Biochemist: How does a binder hold on to a greasy patch surrounded by charged side chains, many of them arginines and lysines? That is the problem at this site on a GIY-YIG nuclease family protein.

The target sequence is: MPRDYDFWIYIVTNRNHSVLYIGVTNRLSRRVWEHREGIGAGFAADYRCKKLIYYEHYRDIRDVLARESQLKKWSRAKKVALIDRFNPSWLDLGIDVLQDR

The starting minibinder, 93 residues long, is: HLMKKLKKEIQKLTDELIPLILILIDDPGNKKAFEEFKKKFKKFKKVYKKMKKEFDRLKAAGEDENPEEDEKVVLYSGNLIKFTIGLIRDIEQ

Predicted complex (target, then binder):
């Protein structure tokens, strides 16, 4: 069987949705768990970005990194529009992602 | 020409890092691959810092001949660093 790789681009936000943090990982459930526990250093931990509100799946690392670069150049309004289409109620998707592990 | 040289060096290191990333996803206990990976990542970070510095200088001076391309390379490389830090942390836990 061919080896399948899994990569995710994701967005976590804080309680009042003022901060959007974009990340890429090969272990989405582990990374979501870390954000929720406040584990790690850096921007997401500093701003308490714990709520997973968006993700996309890729099989190629170059593609997901290119997508991350694209999203990071977007205005907040454009990122909000993307989230609104995917997750219009801005639900915490981390609950379901953690259950699947 | 400095920016051009640094972009070429970053691309070469990216091409060397990605196969090691895939090896380590498949076999995170591979100590030889992990040590080689960390060594190349250290070099990648050094080149990235130089490239980011030159990019910022050219942008501030209005001298960047390829500002869109250069920004894409800087962003992509920074994103690779962030992913790699997460991977190393996962392996060392």

Structural biologist: All the structures and outcomes here are model predictions, and none comes from an experiment. The binder meets the site with helices 1 and 3. Helix 1 lies against target Y5, F7, I61 and R62, while helix 3 runs from target K73 across L65 and V24 toward R31. Each round is compared with the parent sequence, meaning the best design so far.

Biochemist: What does I to V at position 21, in the binder's helix 1, do?

Structural biologist: It ranks about level, so the parent sequence stays. Binder I21 rests against target I61, and valine, a carbon shorter, only grazes it. In this background, the reduced contact seems tolerable.

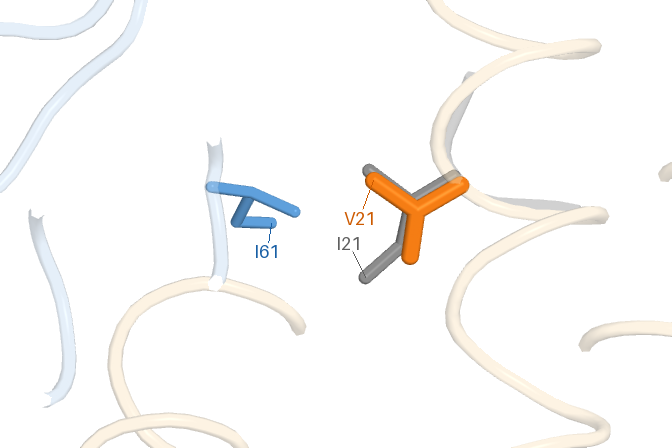
I to V at position 21 beside target I61, with the old side chain gray, the new one orange and target residues blue. The close-ups each come from a single predicted structure, whose polar contacts are dashed; the discussion ignores those that don't recur across predictions.

Biochemist: And F to E at position 83, in helix 3?

Structural biologist: That is a large predicted loss. Binder F83 nestles among target F7, V24, T25, N26 and I61. With glutamate, the binder sits differently and E83 lies against target R62. A charge is probably a poor replacement for a ring in that largely nonpolar pocket.

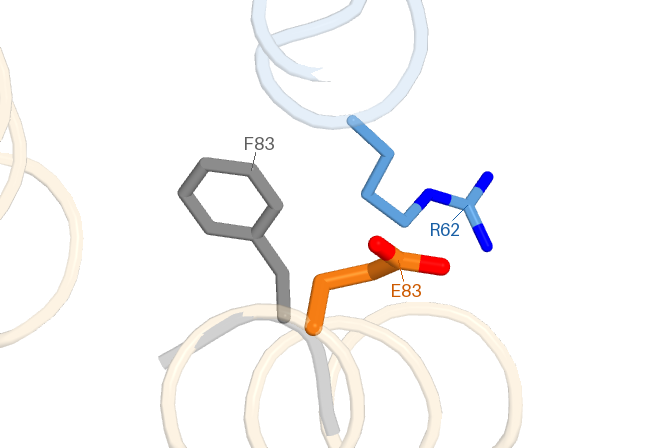
F to E at position 83 with target R62, the old binder overlaid on the new pose.

Biochemist: What about L to N at position 75, earlier in that helix?

Structural biologist: It ranks far worse. Binder L75 leans on target K73, whereas the variant has no reliable placement. Lysine has a long hydrocarbon stem beneath its charge, which leucine may cover better than a short, polar asparagine can.

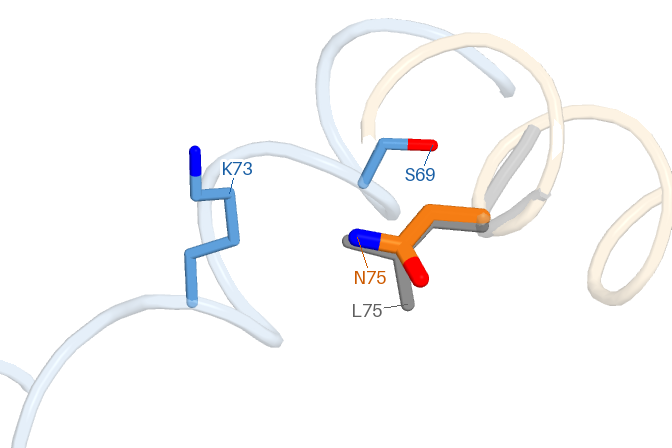
L to N at position 75, overlaid on the earlier pose beside target S69 and K73.

Biochemist: How does L to Q at position 75 compare?

Structural biologist: This also comes out far behind in the prediction. The leucine contact with target K73 again gives way to an uncertain complex. Glutamine is longer than asparagine, so the trouble seems to be polarity more than reach.

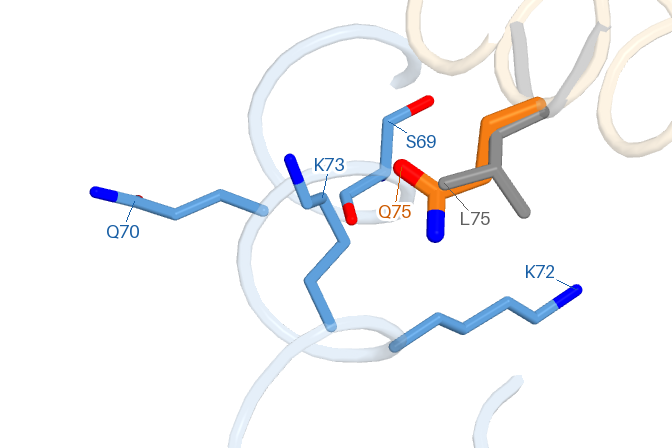
L to Q at position 75, overlaid on the earlier pose with target S69, Q70, K72 and K73.

Biochemist: What happens with L to F at position 87, also in helix 3?

Structural biologist: Predicted affinity rises, and this becomes the parent sequence. Binder L87 has no consistent partner, but F87 reaches target N26, plausibly because its broad ring extends the packing surface near F83. Elsewhere, binder L75 gains contact with target K72 and binder D90 with target R27, while binder Y76 loses a backbone hydrogen bond to target S69. The benefit may therefore extend beyond the ring itself.

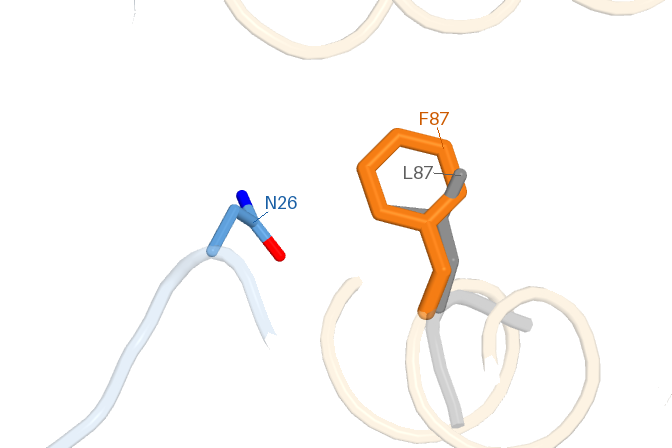
L to F at position 87 beside target N26.

Biochemist: And R to V at position 89, near the end of that helix?

Structural biologist: It ranks much lower. Binder R89 forms a salt bridge with target E34, although it also sits near the positive target R31. Valine makes no lasting contact, and binder D90 stops resting against target R27. Those changes may contribute, but they do not settle why the loss is so large.

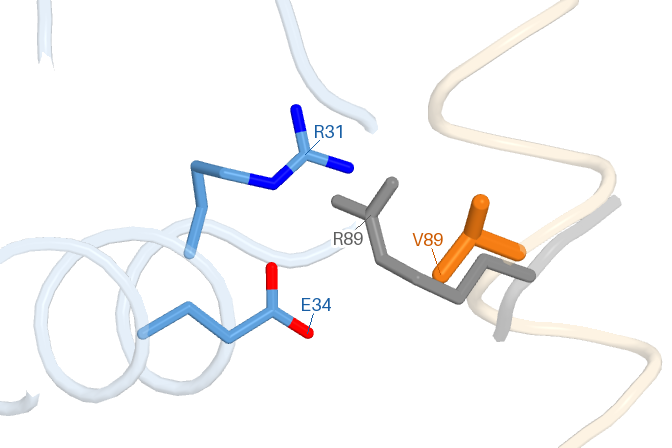
R to V at position 89 with target R31 and E34.

Biochemist: What does Y to N at position 76, in helix 3, give?

Structural biologist: A large predicted loss. Binder Y76 covers target L65 and A66, and with asparagine the binder cannot be placed with confidence. A small amide presumably cannot stand in for an aromatic ring over that nonpolar stretch of helix.

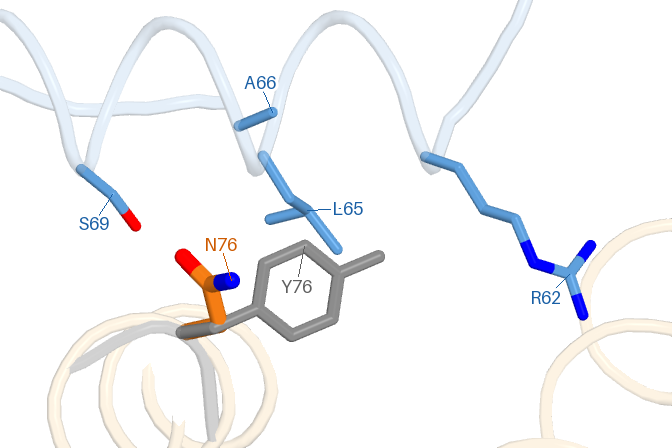
Y to N at position 76, overlaid on the earlier pose with target R62, L65, A66 and S69.

Biochemist: How does I to V at position 21 fare now that the binder carries F87?

Structural biologist: This time it ranks far worse. Isoleucine still touches target I61 in the parent sequence, but the variant has no dependable arrangement on the target. The contacts do not explain the difference from the first round. Tolerance in one background need not transfer to another.

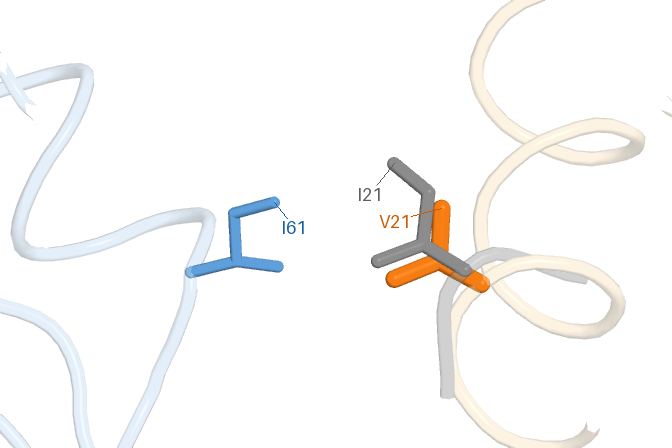
I to V at position 21, overlaid on the earlier pose beside target I61.

Biochemist: And L to Q at position 75 in this background?

Structural biologist: Predicted affinity falls sharply. Binder L75 now lies against target S69, K72 and K73, while glutamine keeps no regular contact and the binder shifts position. That again suggests a need for nonpolar surface here.

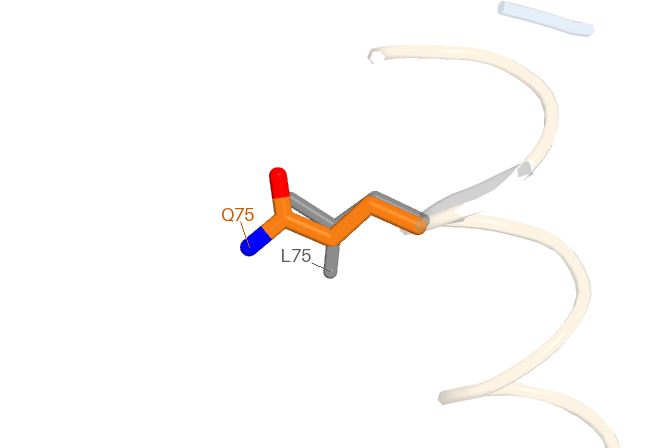
L to Q at position 75, the old binder overlaid on the new pose, with no target residue near enough to draw.

Biochemist: What about N to T at position 79, a turn along helix 3?

Structural biologist: It comes out far behind in the prediction. Binder N79 sits against target E68 and K72 and hydrogen bonds to S69 and K72. The variant docks differently, with threonine just brushing target R62. Threonine branches close to the backbone, which may suit neither the helix nor the available space.

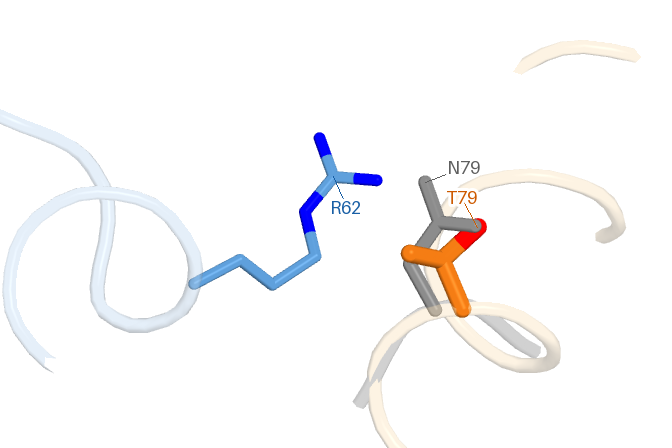
N to T at position 79 with target R62, the old binder overlaid on the new pose.

Biochemist: What comes of F to Y at position 83?

Structural biologist: The variant ranks far lower. Phenylalanine fits among target F7, V24, I61 and their neighbours, yet adding a hydroxyl leaves the binding arrangement uncertain. The pocket may offer that group neither room nor a hydrogen bond partner. As with glutamate, polarity appears unwelcome.

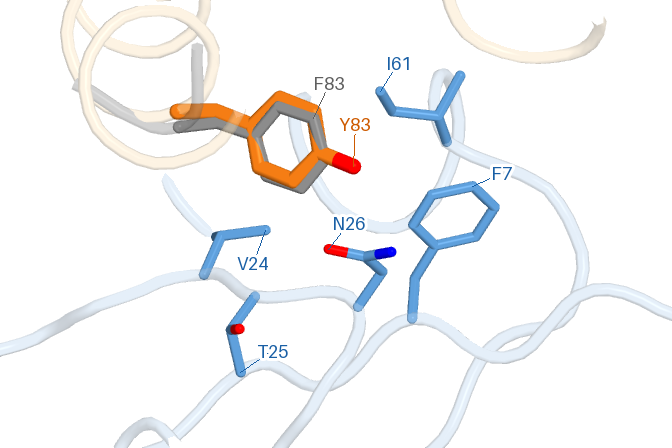
F to Y at position 83 among target F7, V24, T25, N26 and I61.

Biochemist: Back in helix 1, what does L to V at position 22 do?

Structural biologist: It brings a steep predicted loss. Binder L22 presses against target Y5, and no convincing placement emerges with valine. Both side chains are nonpolar, so valine's shorter reach or its weaker preference for helices could be responsible.

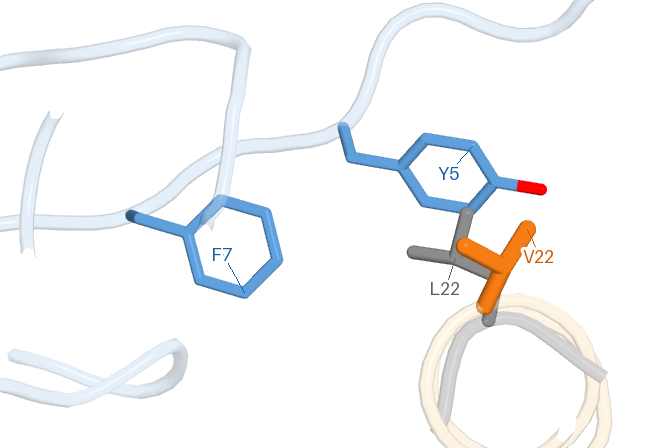
L to V at position 22, overlaid on the earlier pose with target Y5 and F7.

Biochemist: And N to A at position 79?

Structural biologist: That is a predicted gain, and A79 joins F87 in the parent sequence. Alanine gives up the hydrogen bonds to target S69 and K72 and tucks against target L65 and E68. Binder L75 also loses its contact with target K72. A small, helix-favoring residue probably fits well where the helices meet, and asparagine's hydrogen bonds may scarcely repay the cost of shedding water.

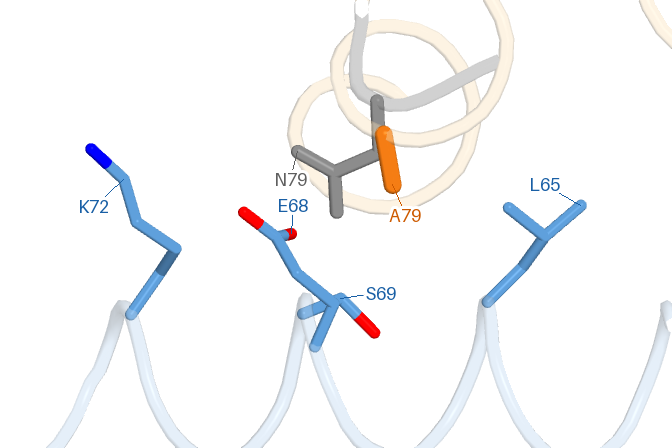
N to A at position 79 with target L65, E68, S69 and K72.

Biochemist: What about D to L at position 90, toward the end of helix 3?

Structural biologist: It ranks much worse. Binder D90 forms salt bridges with target R27 and R31, despite the nearby negative charge of target E34. With leucine, the complex is poorly defined. Removing the carboxylate likely costs an anchor on this arginine-rich edge.

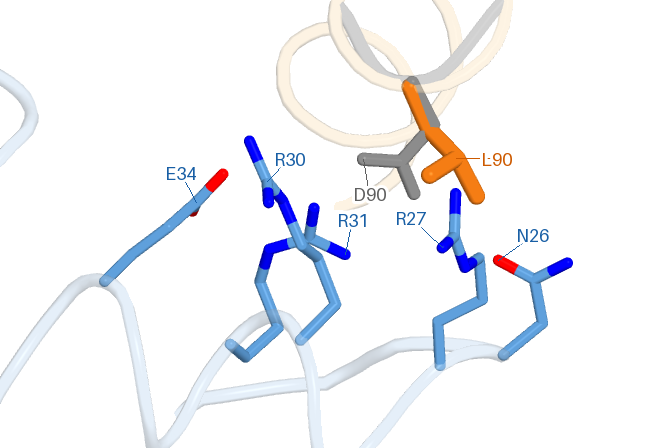
D to L at position 90, overlaid on the earlier pose with target N26, R27, R30, R31 and E34.

Biochemist: How does E to K at position 35, in helix 2, turn out?

Structural biologist: Predicted affinity is essentially unchanged, and the substitution is not kept. Neither side chain consistently touches the target, which probably explains why reversing the charge matters so little.

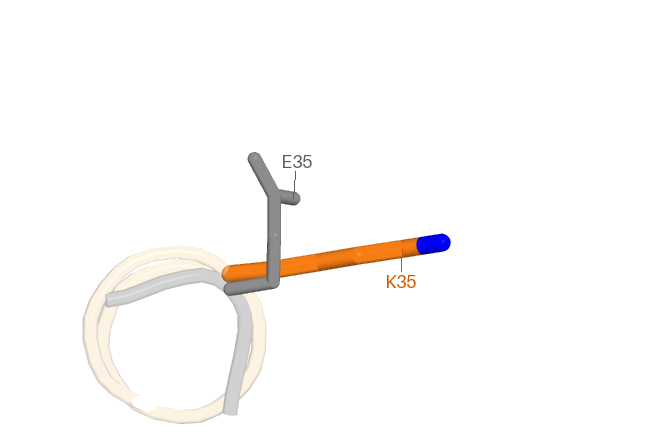
E to K at position 35, with no target residue near enough to draw.

Biochemist: And Y to K at position 76?

Structural biologist: It falls far behind in the prediction. Tyrosine's contacts with target L65 and A66 disappear as the binder takes another orientation. There K76 touches target M1, forms a hydrogen bond with it between their backbones, and pairs with the charge of target D4. Taken with asparagine, this suggests that the original patch prefers a broad, largely nonpolar side chain.

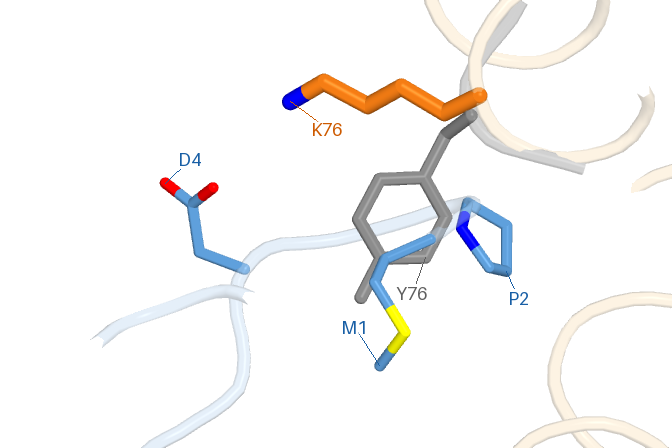
Y to K at position 76 with target M1, P2 and D4, the old binder overlaid on the new pose.

Biochemist: What does A to K at position 79 do?

Structural biologist: Predicted affinity falls a long way. Where alanine meets target L65 and E68, lysine lies against target E68 and K72, bringing its positive charge close to that of K72. Binder L75 also loses contact with target S69, and binder D90 loses its salt bridge to target R27. Binder K82 no longer sits close to target K72, but the new bulk and repulsion seem to outweigh that relief.

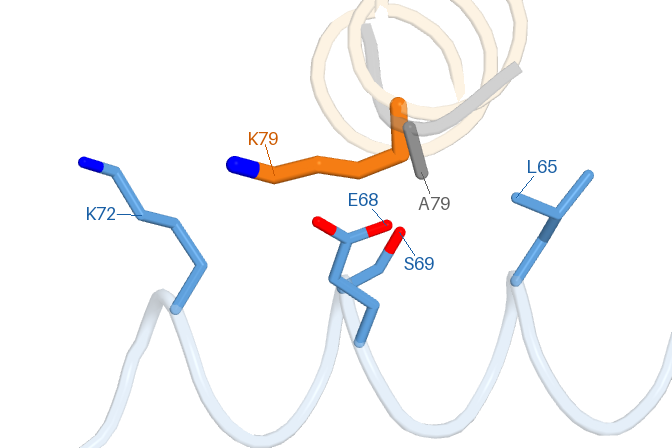
A to K at position 79 with target L65, E68, S69 and K72.

Biochemist: And R to I at position 89?

Structural biologist: It ranks about the same, so the parent sequence keeps arginine. Isoleucine has no persistent target contact, giving up both the salt bridge to target E34 and the repulsion near target R31, and those effects may cancel. The bridge thus looks dispensable here. Valine removes it too, but in a parent sequence with N79, so the difference could lie in either the side chain or the background.

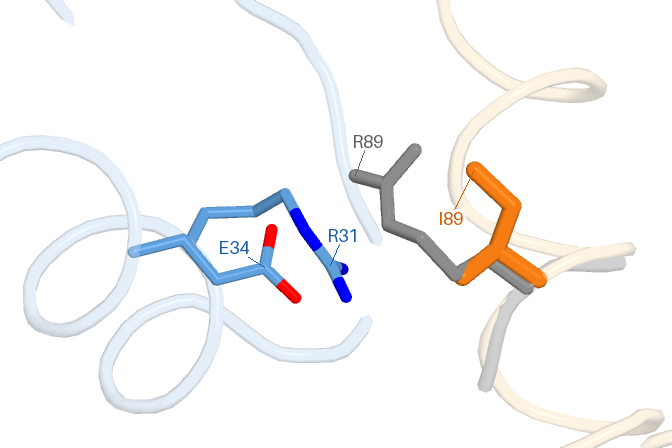
R to I at position 89 with target R31 and E34.

Biochemist: Which design ranks highest overall?

Structural biologist: The one carrying L to F at position 87 and N to A at position 79. It ranks far better than the start, and its interface is predicted with confidence.

Its sequence is: HLMKKLKKEIQKLTDELIPLILILIDDPGNKKAFEEFKKKFKKFKKVYKKMKKEFDRLKAAGEDENPEEDEKVVLYSGALIKFTIGFIRDIEQ

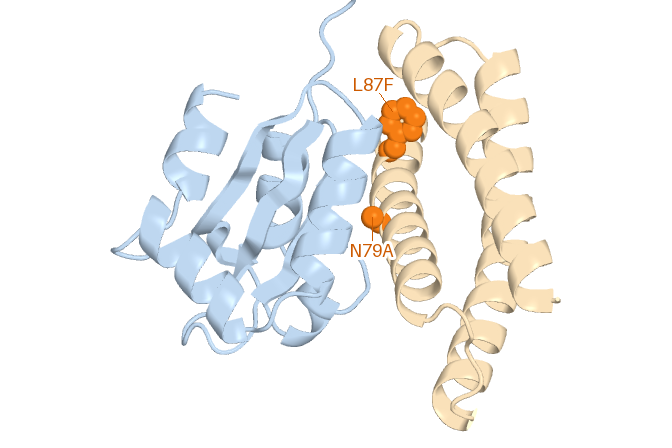
The whole final complex, with the target pale blue, the binder pale orange and the side chains that differ from the start, A79 and F87, as orange spheres.

Biochemist: So what does this target want from a binder?

Structural biologist: The predictions favor a closely fitted nonpolar center. On binder helix 3, that means phenylalanine at 83 in the pocket around target F7, V24 and I61, another at 87 against target N26, tyrosine at 76 over target L65 and A66, and leucine at 75 along target K73. Position 79 does best with a small alanine. On helix 1, they favor leucine at 22 against target Y5 and isoleucine at 21 against target I61.

At the rim, they favor aspartate at 90, facing target R27 and R31. Binder D15 and D26 also pair with target R62 and R3, respectively, though no substitution tests them.

The things to avoid, by these predictions, are strongly polar or charged replacements at 75, 76 and 83, even an added hydroxyl at 83, threonine or lysine at 79, and leucine in place of the acid at 90. Valine is a risk at 21, 22 and 89, and any substitution deserves a fresh comparison when the parent sequence changes.